The target was a histidine-containing phosphotransfer (HPt) domain protein from Treponema: MKIYDRQSALELVDNDEDLLSILVDSFLTENKFERPVLENLIACGKMTEAASYVHATKGAARQLCMEKLKASGQALEDVLRGKTGGDIPALINQMFSDYEEAHSVIK

The starting binder was a nanobody: QLQLVESGGGLVQAGGSMRLSCAASGSISDAIMGWHRQAPGKQRELVAAIFRGTILYDDSVKGRFTISRDNTKNTVYLQMNSLKVEDTAVYYCARLDLDGNPRLYWGQGTQVTVSS

Modelled complex:
Amino acid sequence: MKIYDRQSALELVDNDEDLLSILVDSFLTENKFERPVLENLIACGKMTEAASYVHATKGAARQLCMEKLKASGQALEDVLRGKTGGDIPALINQMFSDYEEAHSVIK
Amino acid sequence: QLQLVESGGGLVQAGGSMRLSCAASGSISDAIMGWHRQAPGKQRELVAAIFRGTILYDDSVKGRFTISRDNTKNTVYLQMNSLKVEDTAVYYCARLDLDGNPRLYWGQGTQVTVSS
């Protein structure tokens, strides 16, 4: 799975480099994905809100063709919505690792 | 089905200001919205784009033009200040949807003419 498939992301924006740059800037500056925020939602039993928080970052990953982050985000979201079972702490670790990697590579 | 309707164009003296509006028939909150322009004999070029809170301007208009949007009215605006004769063009509203198969939609355009 790719960390950031730039060529595929460019194809999604009609091969327009300027439009791709606006999506990249949006991910870097507007996608606030913070472990304490997510963990607090879960600790307070706000599972629907936690799932929505994860969903937003997964959506950004989809738009930029970040396959690893999209996949780990989907796995965590499915557990938070009760669609599957899973190890929530391990899934959180995986998703934040993939998020930080994507943030580093896209810069 | 999706429609983009520009308004606000016309004639203005150099140094003047003008505001363009683009009303969309559907939600704009998850699309890239933008303004392009085409001067006589030239190719259409991007002027400004907005996606959520992120904005991009062409260098030739930076500091003079401001793109903004009102998601409750599904409307995008272009405030054009310190207009120059070289800003004369047909201005098009554009929408790029990001959901699977990208679709680029254009308005019919509005003429902006800047006289010296």

The site ran mostly along target helices, with a hydrophobic patch (Leu12, Val13, Leu19, Ile22, Leu23) among acidic residues (Asp14, Asp16, Asp18, Asp25, Glu30), and extended to Arg62 and Gln63. The nanobody covered the patch with Ile32 in CDR1, Phe51 and Thr54 in CDR2, and Leu96, Leu98 and Pro102 in CDR3. Numbering is sequential along each chain and follows no antibody scheme. Nothing was measured in a lab: the structures and the effect of every mutation were computed.

Trial 1 changed threonine 54 to glycine and proline 102 to leucine, and predicted affinity was lower. Thr54 had rested on target Ile22, Asp25 and Ser26 and hydrogen-bonded to Glu30, while Pro102 had met target Leu12. The mutant could not be placed reliably. Losing the threonine side chain was a plausible cost, but the two mutations were not separated.

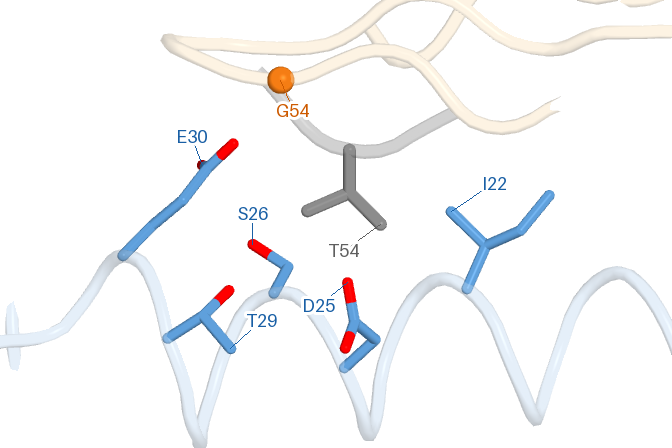
Threonine 54 to glycine near target Ile22, Asp25, Ser26 and Glu30, with the old residue gray, the new orange and the target's blue. Only one of the repeated predictions is pictured each time, with dashes for its possible hydrogen bonds; the text counts only contacts that most of the models share.

Trial 2, alanine 49 to valine in CDR2, was predicted to diminish binding sharply. Ala49 had only grazed target Leu19 and Ile22, and the mutant gave no dependable bound structure. There may have been too little room for a branched side chain.

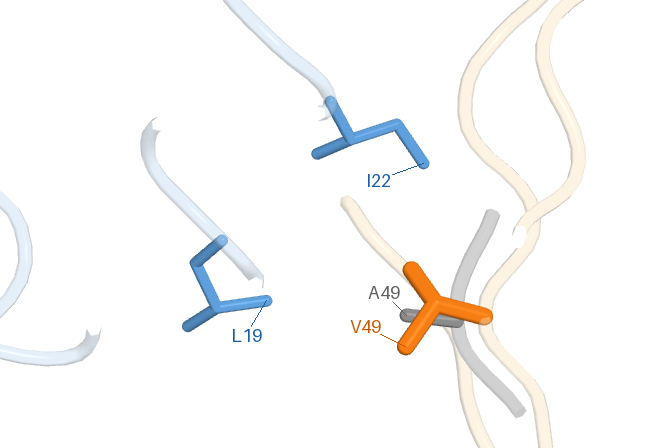
Alanine 49 to valine, beside target Leu19 and Ile22.

Trial 3 combined phenylalanine 51 to isoleucine with glycine 53 to phenylalanine, and predicted affinity fell. The Phe51 ring had covered target Ile22, Leu23 and Ser26, and the Gly53 backbone had hydrogen-bonded to target Glu30. With the new arrangement uncertain, either the lost ring or the added bulk could have been responsible.

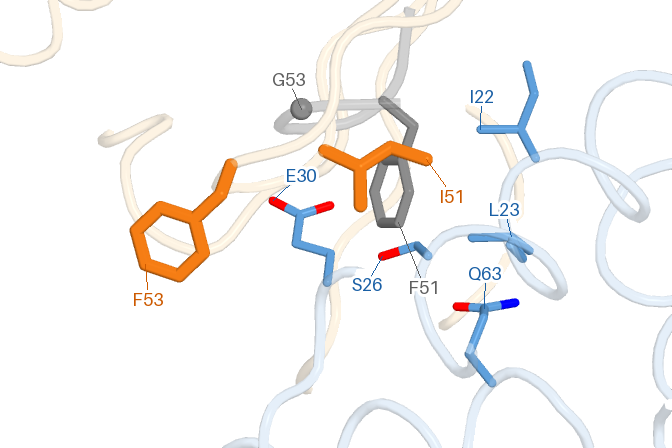
Phenylalanine 51 to isoleucine and glycine 53 to phenylalanine, with target Ile22, Leu23, Ser26 and Glu30.

Trial 4, leucine 96 to phenylalanine, was predicted to boost binding. Leucine had packed against target Val13, whereas the ring also reached Asp14 and Leu19, probably filling this part of the patch more completely. Elsewhere, binder Asp99 gained a salt bridge to target Arg62, and Pro102 left target Leu12. This mutant replaced the starting sequence as the working design.

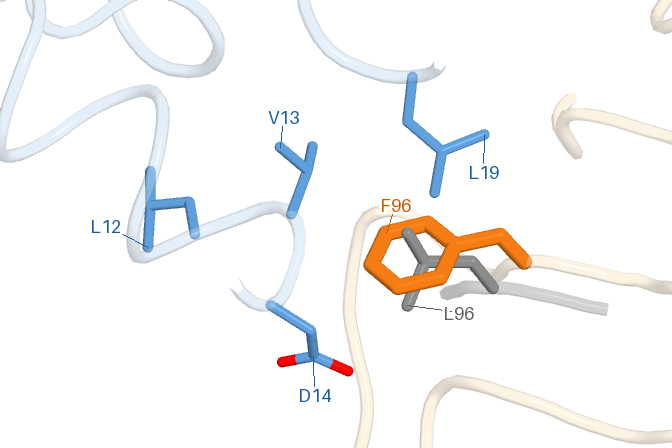
Leucine 96 to phenylalanine, with target Leu12, Val13, Asp14 and Leu19.

In trial 5, changing aspartate 99 to glutamine in CDR3 left predicted affinity much lower. The salt bridge to target Arg62 became a hydrogen bond, and the return of binder Pro102 to target Leu12 did not compensate. The negative charge appeared to matter.

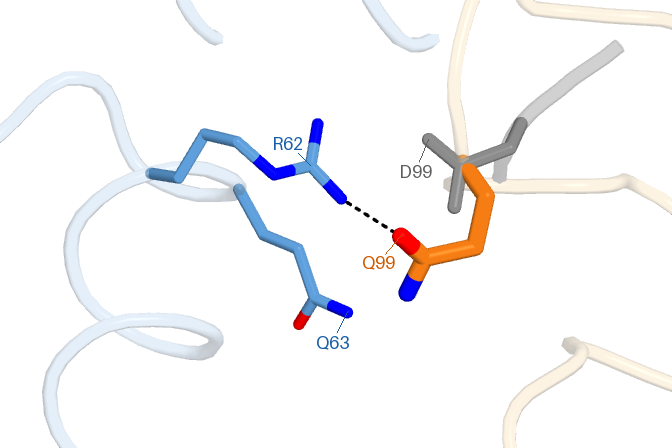
Aspartate 99 to glutamine, near target Arg62 and Gln63.

Trial 6 paired leucine 56 to arginine in CDR2 with phenylalanine 96 to methionine, and was predicted to diminish binding. Leu56 had leaned on target Asp18; arginine formed salt bridges with Asp18 and Asp25 and touched Ser21 and Ile22. Met96 kept target Val13 and Leu19 but lost Asp14. The new salt bridges thus brought no net benefit, though neither mutation could be blamed alone.

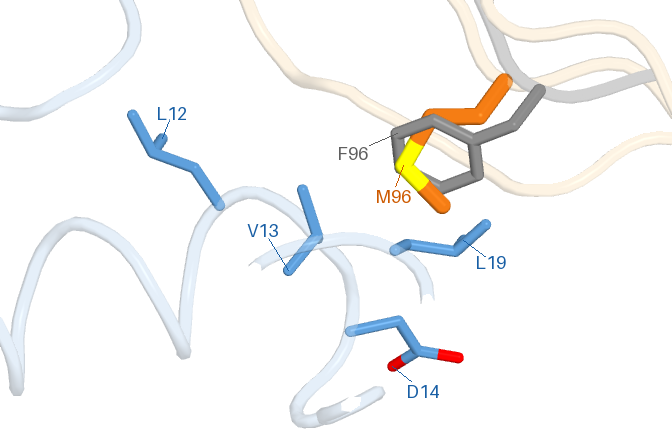
Phenylalanine 96 to methionine, with target Val13, Asp14 and Leu19.

Trial 7 took arginine 103 to tyrosine in CDR3, and predicted affinity was far lower. Arginine had lain against target Leu12 and hydrogen-bonded to its backbone, while tyrosine made no lasting contact. The rigid ring presumably could not reproduce the reach of arginine's flexible chain and donor groups.

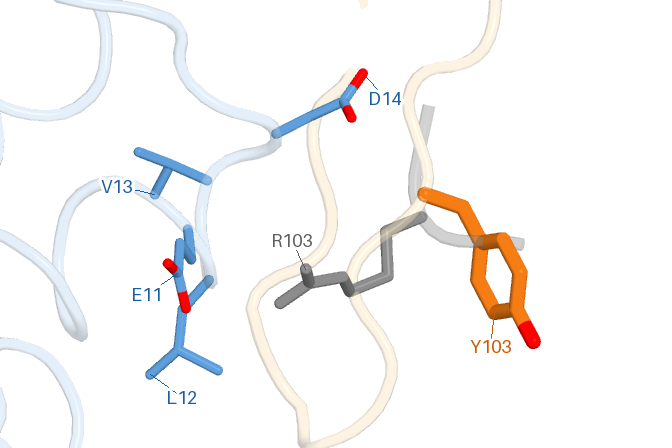
Arginine 103 to tyrosine, near target Glu11, Leu12, Val13 and Asp14.

Trial 8, leucine 56 to lysine with glycine 100 to aspartate, was predicted to diminish binding greatly. Lys56 only brushed target Asp18, Ser21 and Ile22. Where Gly100 had made no stable contact, Asp100 formed a salt bridge to target Arg62, and binder Asp99 lost its own. The neighboring acid may have been a poor substitute, although the lysine could have contributed too.

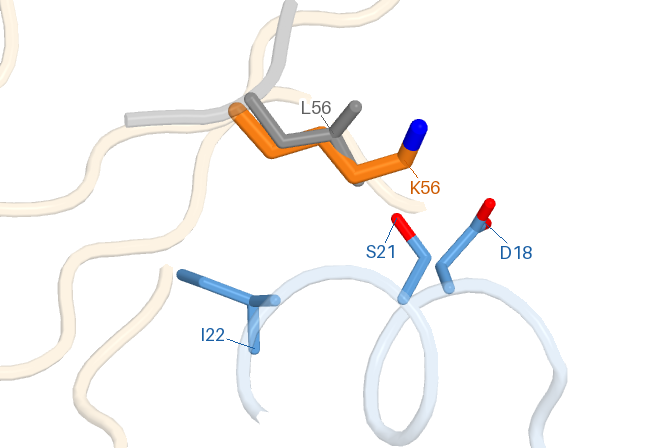
Leucine 56 to lysine, with target Asp18, Ser21 and Ile22.

With arginine 52 to leucine in CDR2, trial 9 gave lower predicted affinity. Arg52 had scarcely reached target Glu30, and leucine scarcely reached Ser26. However, binder Gly53 and Thr54 lost their hydrogen bonds to Glu30, suggesting that arginine helped position the loop despite little direct contact.

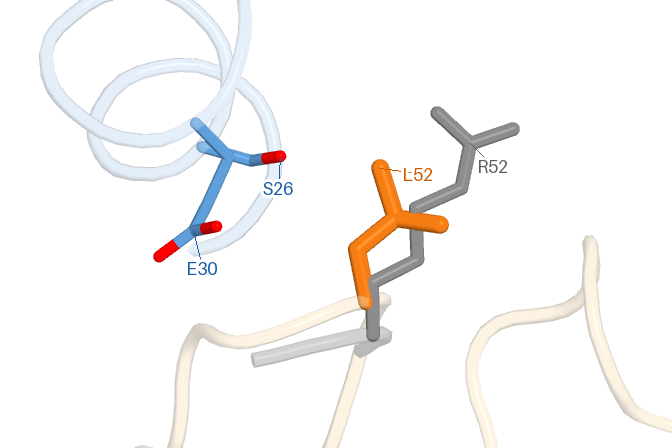
Arginine 52 to leucine, near target Ser26 and Glu30.

Trial 10 changed leucine 56 to lysine alone, and predicted affinity was lower. Lysine kept the packing against target Asp18 and added a salt bridge to it, so the contacts did not explain the loss. The drop was smaller than in trial 8, implying that Asp100 had carried a cost there.

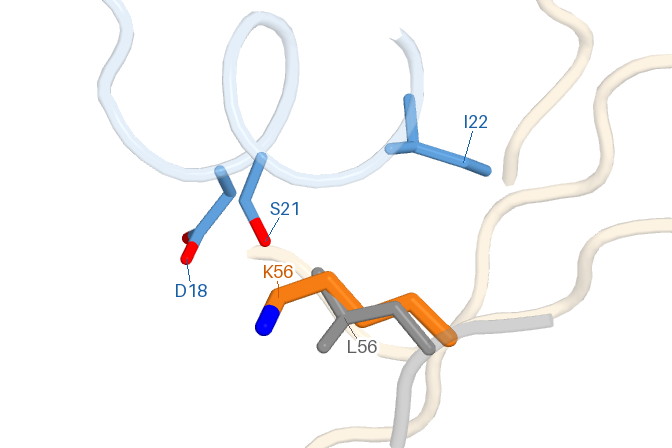
Leucine 56 to lysine, beside target Asp18, Ser21 and Ile22.

Trial 11, glycine 53 to arginine, was predicted to diminish binding. The backbone hydrogen bond to target Glu30 survived, but the added charge gained no salt bridge. Glycine permits backbone angles that other residues resist, and this CDR2 turn may have relied on that freedom.

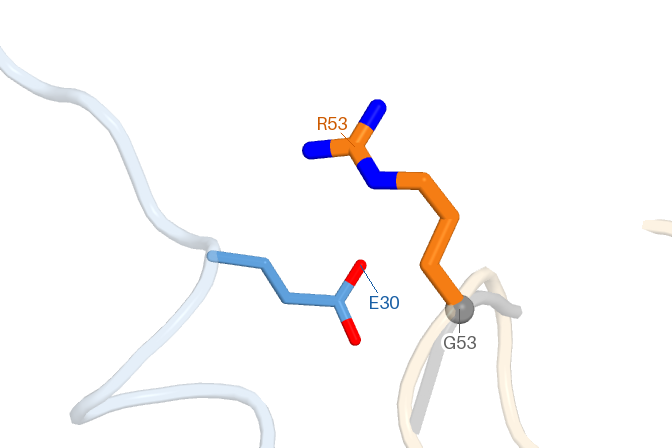
Glycine 53 to arginine, near target Glu30.

In trial 12, leucine 98 to tyrosine made predicted affinity much lower. Leu98 had nestled against target Leu23 and Gln63, and the mutant had no trustworthy placement. A longer, hydroxyl-tipped ring was perhaps too large for that space.

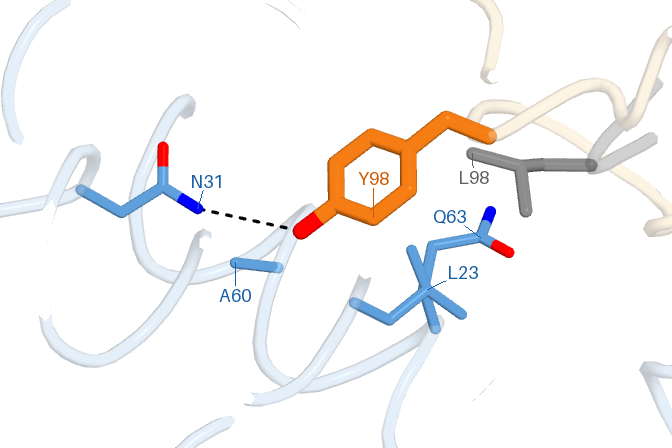
Leucine 98 to tyrosine, with target Leu23, Asn31, Ala60 and Gln63.

Trial 13 changed leucine 56 to valine and was predicted to diminish binding severely. Leucine had contacted target Asp18, but the valine complex was too uncertain to read. Shorter reach or branching next to the backbone might explain why valine fared worse than lysine alone.

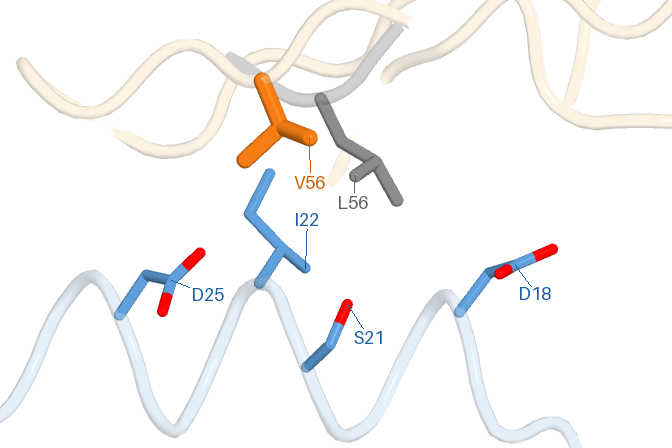
Leucine 56 to valine, with target Asp18, Ser21, Ile22 and Asp25.

Trial 14, glycine 53 to glutamine, lowered predicted affinity. Glutamine retained the backbone hydrogen bond to target Glu30 and even packed against it, so the contacts offered no explanation. Together with trial 11, this pointed toward a preference for glycine in the turn itself.

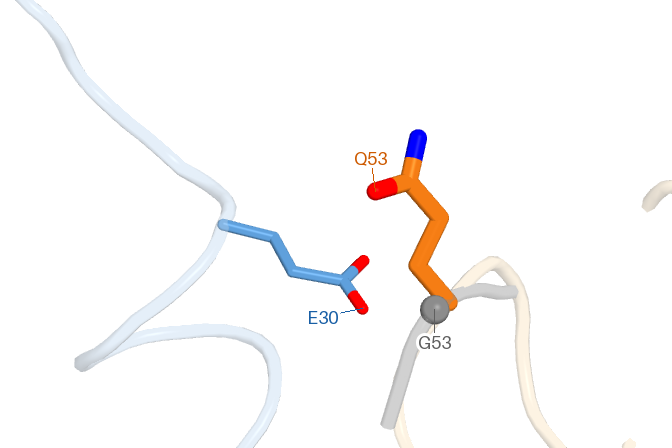
Glycine 53 to glutamine, beside target Glu30.

Trial 15 joined leucine 56 to lysine with leucine 104 to arginine in CDR3, and predicted affinity was higher. Leu104 had lacked a steady partner, whereas arginine formed a salt bridge with Asp16 in a target loop. Lys56 merely skimmed target Asp18, Ser21 and Ile22. Because lysine alone had been unfavorable in the same background, Arg104 most likely supplied the gain. Both mutations entered the working design.

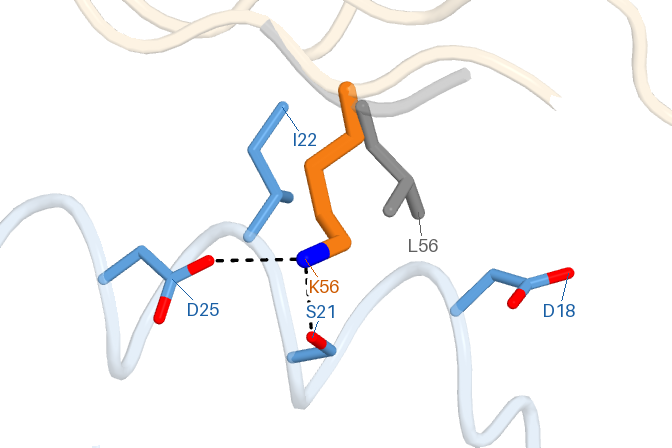
Leucine 56 to lysine, near target Asp18, Ser21, Ile22 and Asp25.

Trial 16, aspartate 99 to glutamine with arginine 104 to phenylalanine, was predicted to diminish binding steeply. The salt bridges to target Arg62 and Asp16 both disappeared: Gln99 found no consistent partner, and Phe104 settled on target Asp14 and Leu19. Binder Phe96 and Arg103 lost their contacts with Asp14, and Arg103 also lost its hydrogen bond to target Leu12. Gln99 had been costly by itself in trial 5, so the share due to Phe104 remained unclear.

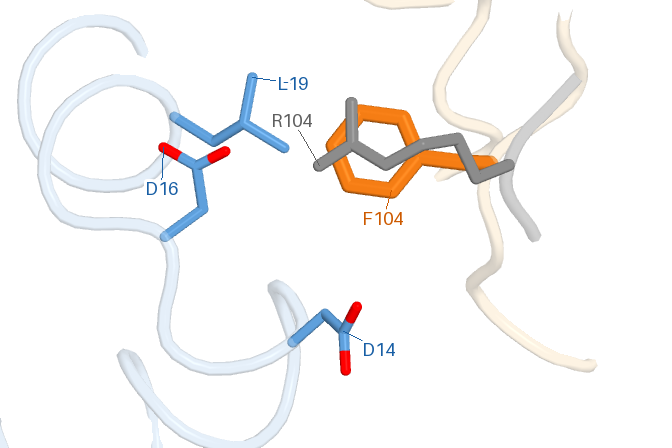
Arginine 104 to phenylalanine, with target Asp14, Asp16 and Leu19.

The best design overall was the working design from trial 15: QLQLVESGGGLVQAGGSMRLSCAASGSISDAIMGWHRQAPGKQRELVAAIFRGTIKYDDSVKGRFTISRDNTKNTVYLQMNSLKVEDTAVYYCARFDLDGNPRRYWGQGTQVTVSS

It carried leucine 56 to lysine, leucine 96 to phenylalanine and leucine 104 to arginine. Its predicted affinity was far higher than that of the starting nanobody, and its interface was modelled with moderate confidence.

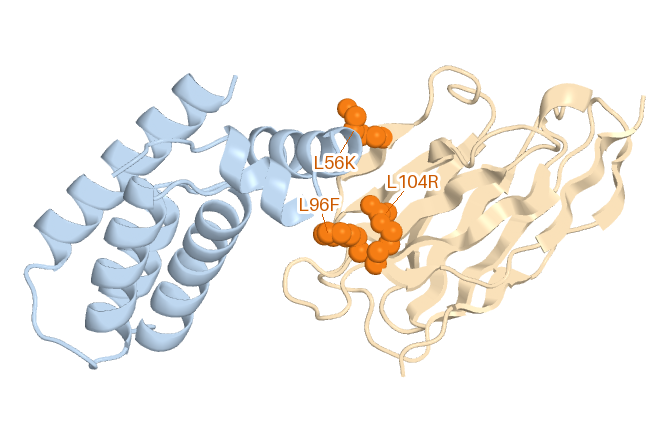
The final complex, with the target pale blue, the binder pale orange and the side chains of Lys56, Phe96 and Arg104 as orange spheres.

The predictions favored a hydrophobic center with well-placed charges around it. Binder Ile32, Phe51 and Leu98 covered target Leu19, Ile22 and Leu23 between them, and an aromatic ring at 96 spanned target Val13, Asp14 and Leu19. In CDR3, the preferred charges were aspartate at 99 for target Arg62, arginine at 103 for the target's Leu12 backbone and Asp14, and arginine at 104 for target Asp16. In CDR2, Gly53 and Thr54 held target Glu30, apparently supported by Arg52.

The predictions argued against extra bulk at binder positions 49, 53 and 98, removing the charge at 52, 99 or 103, and a competing acid at 100. Salt bridges from position 56 brought no evident benefit, and both single replacements there did worse than leucine, which left Leu56 with Arg104 as a promising but untested combination.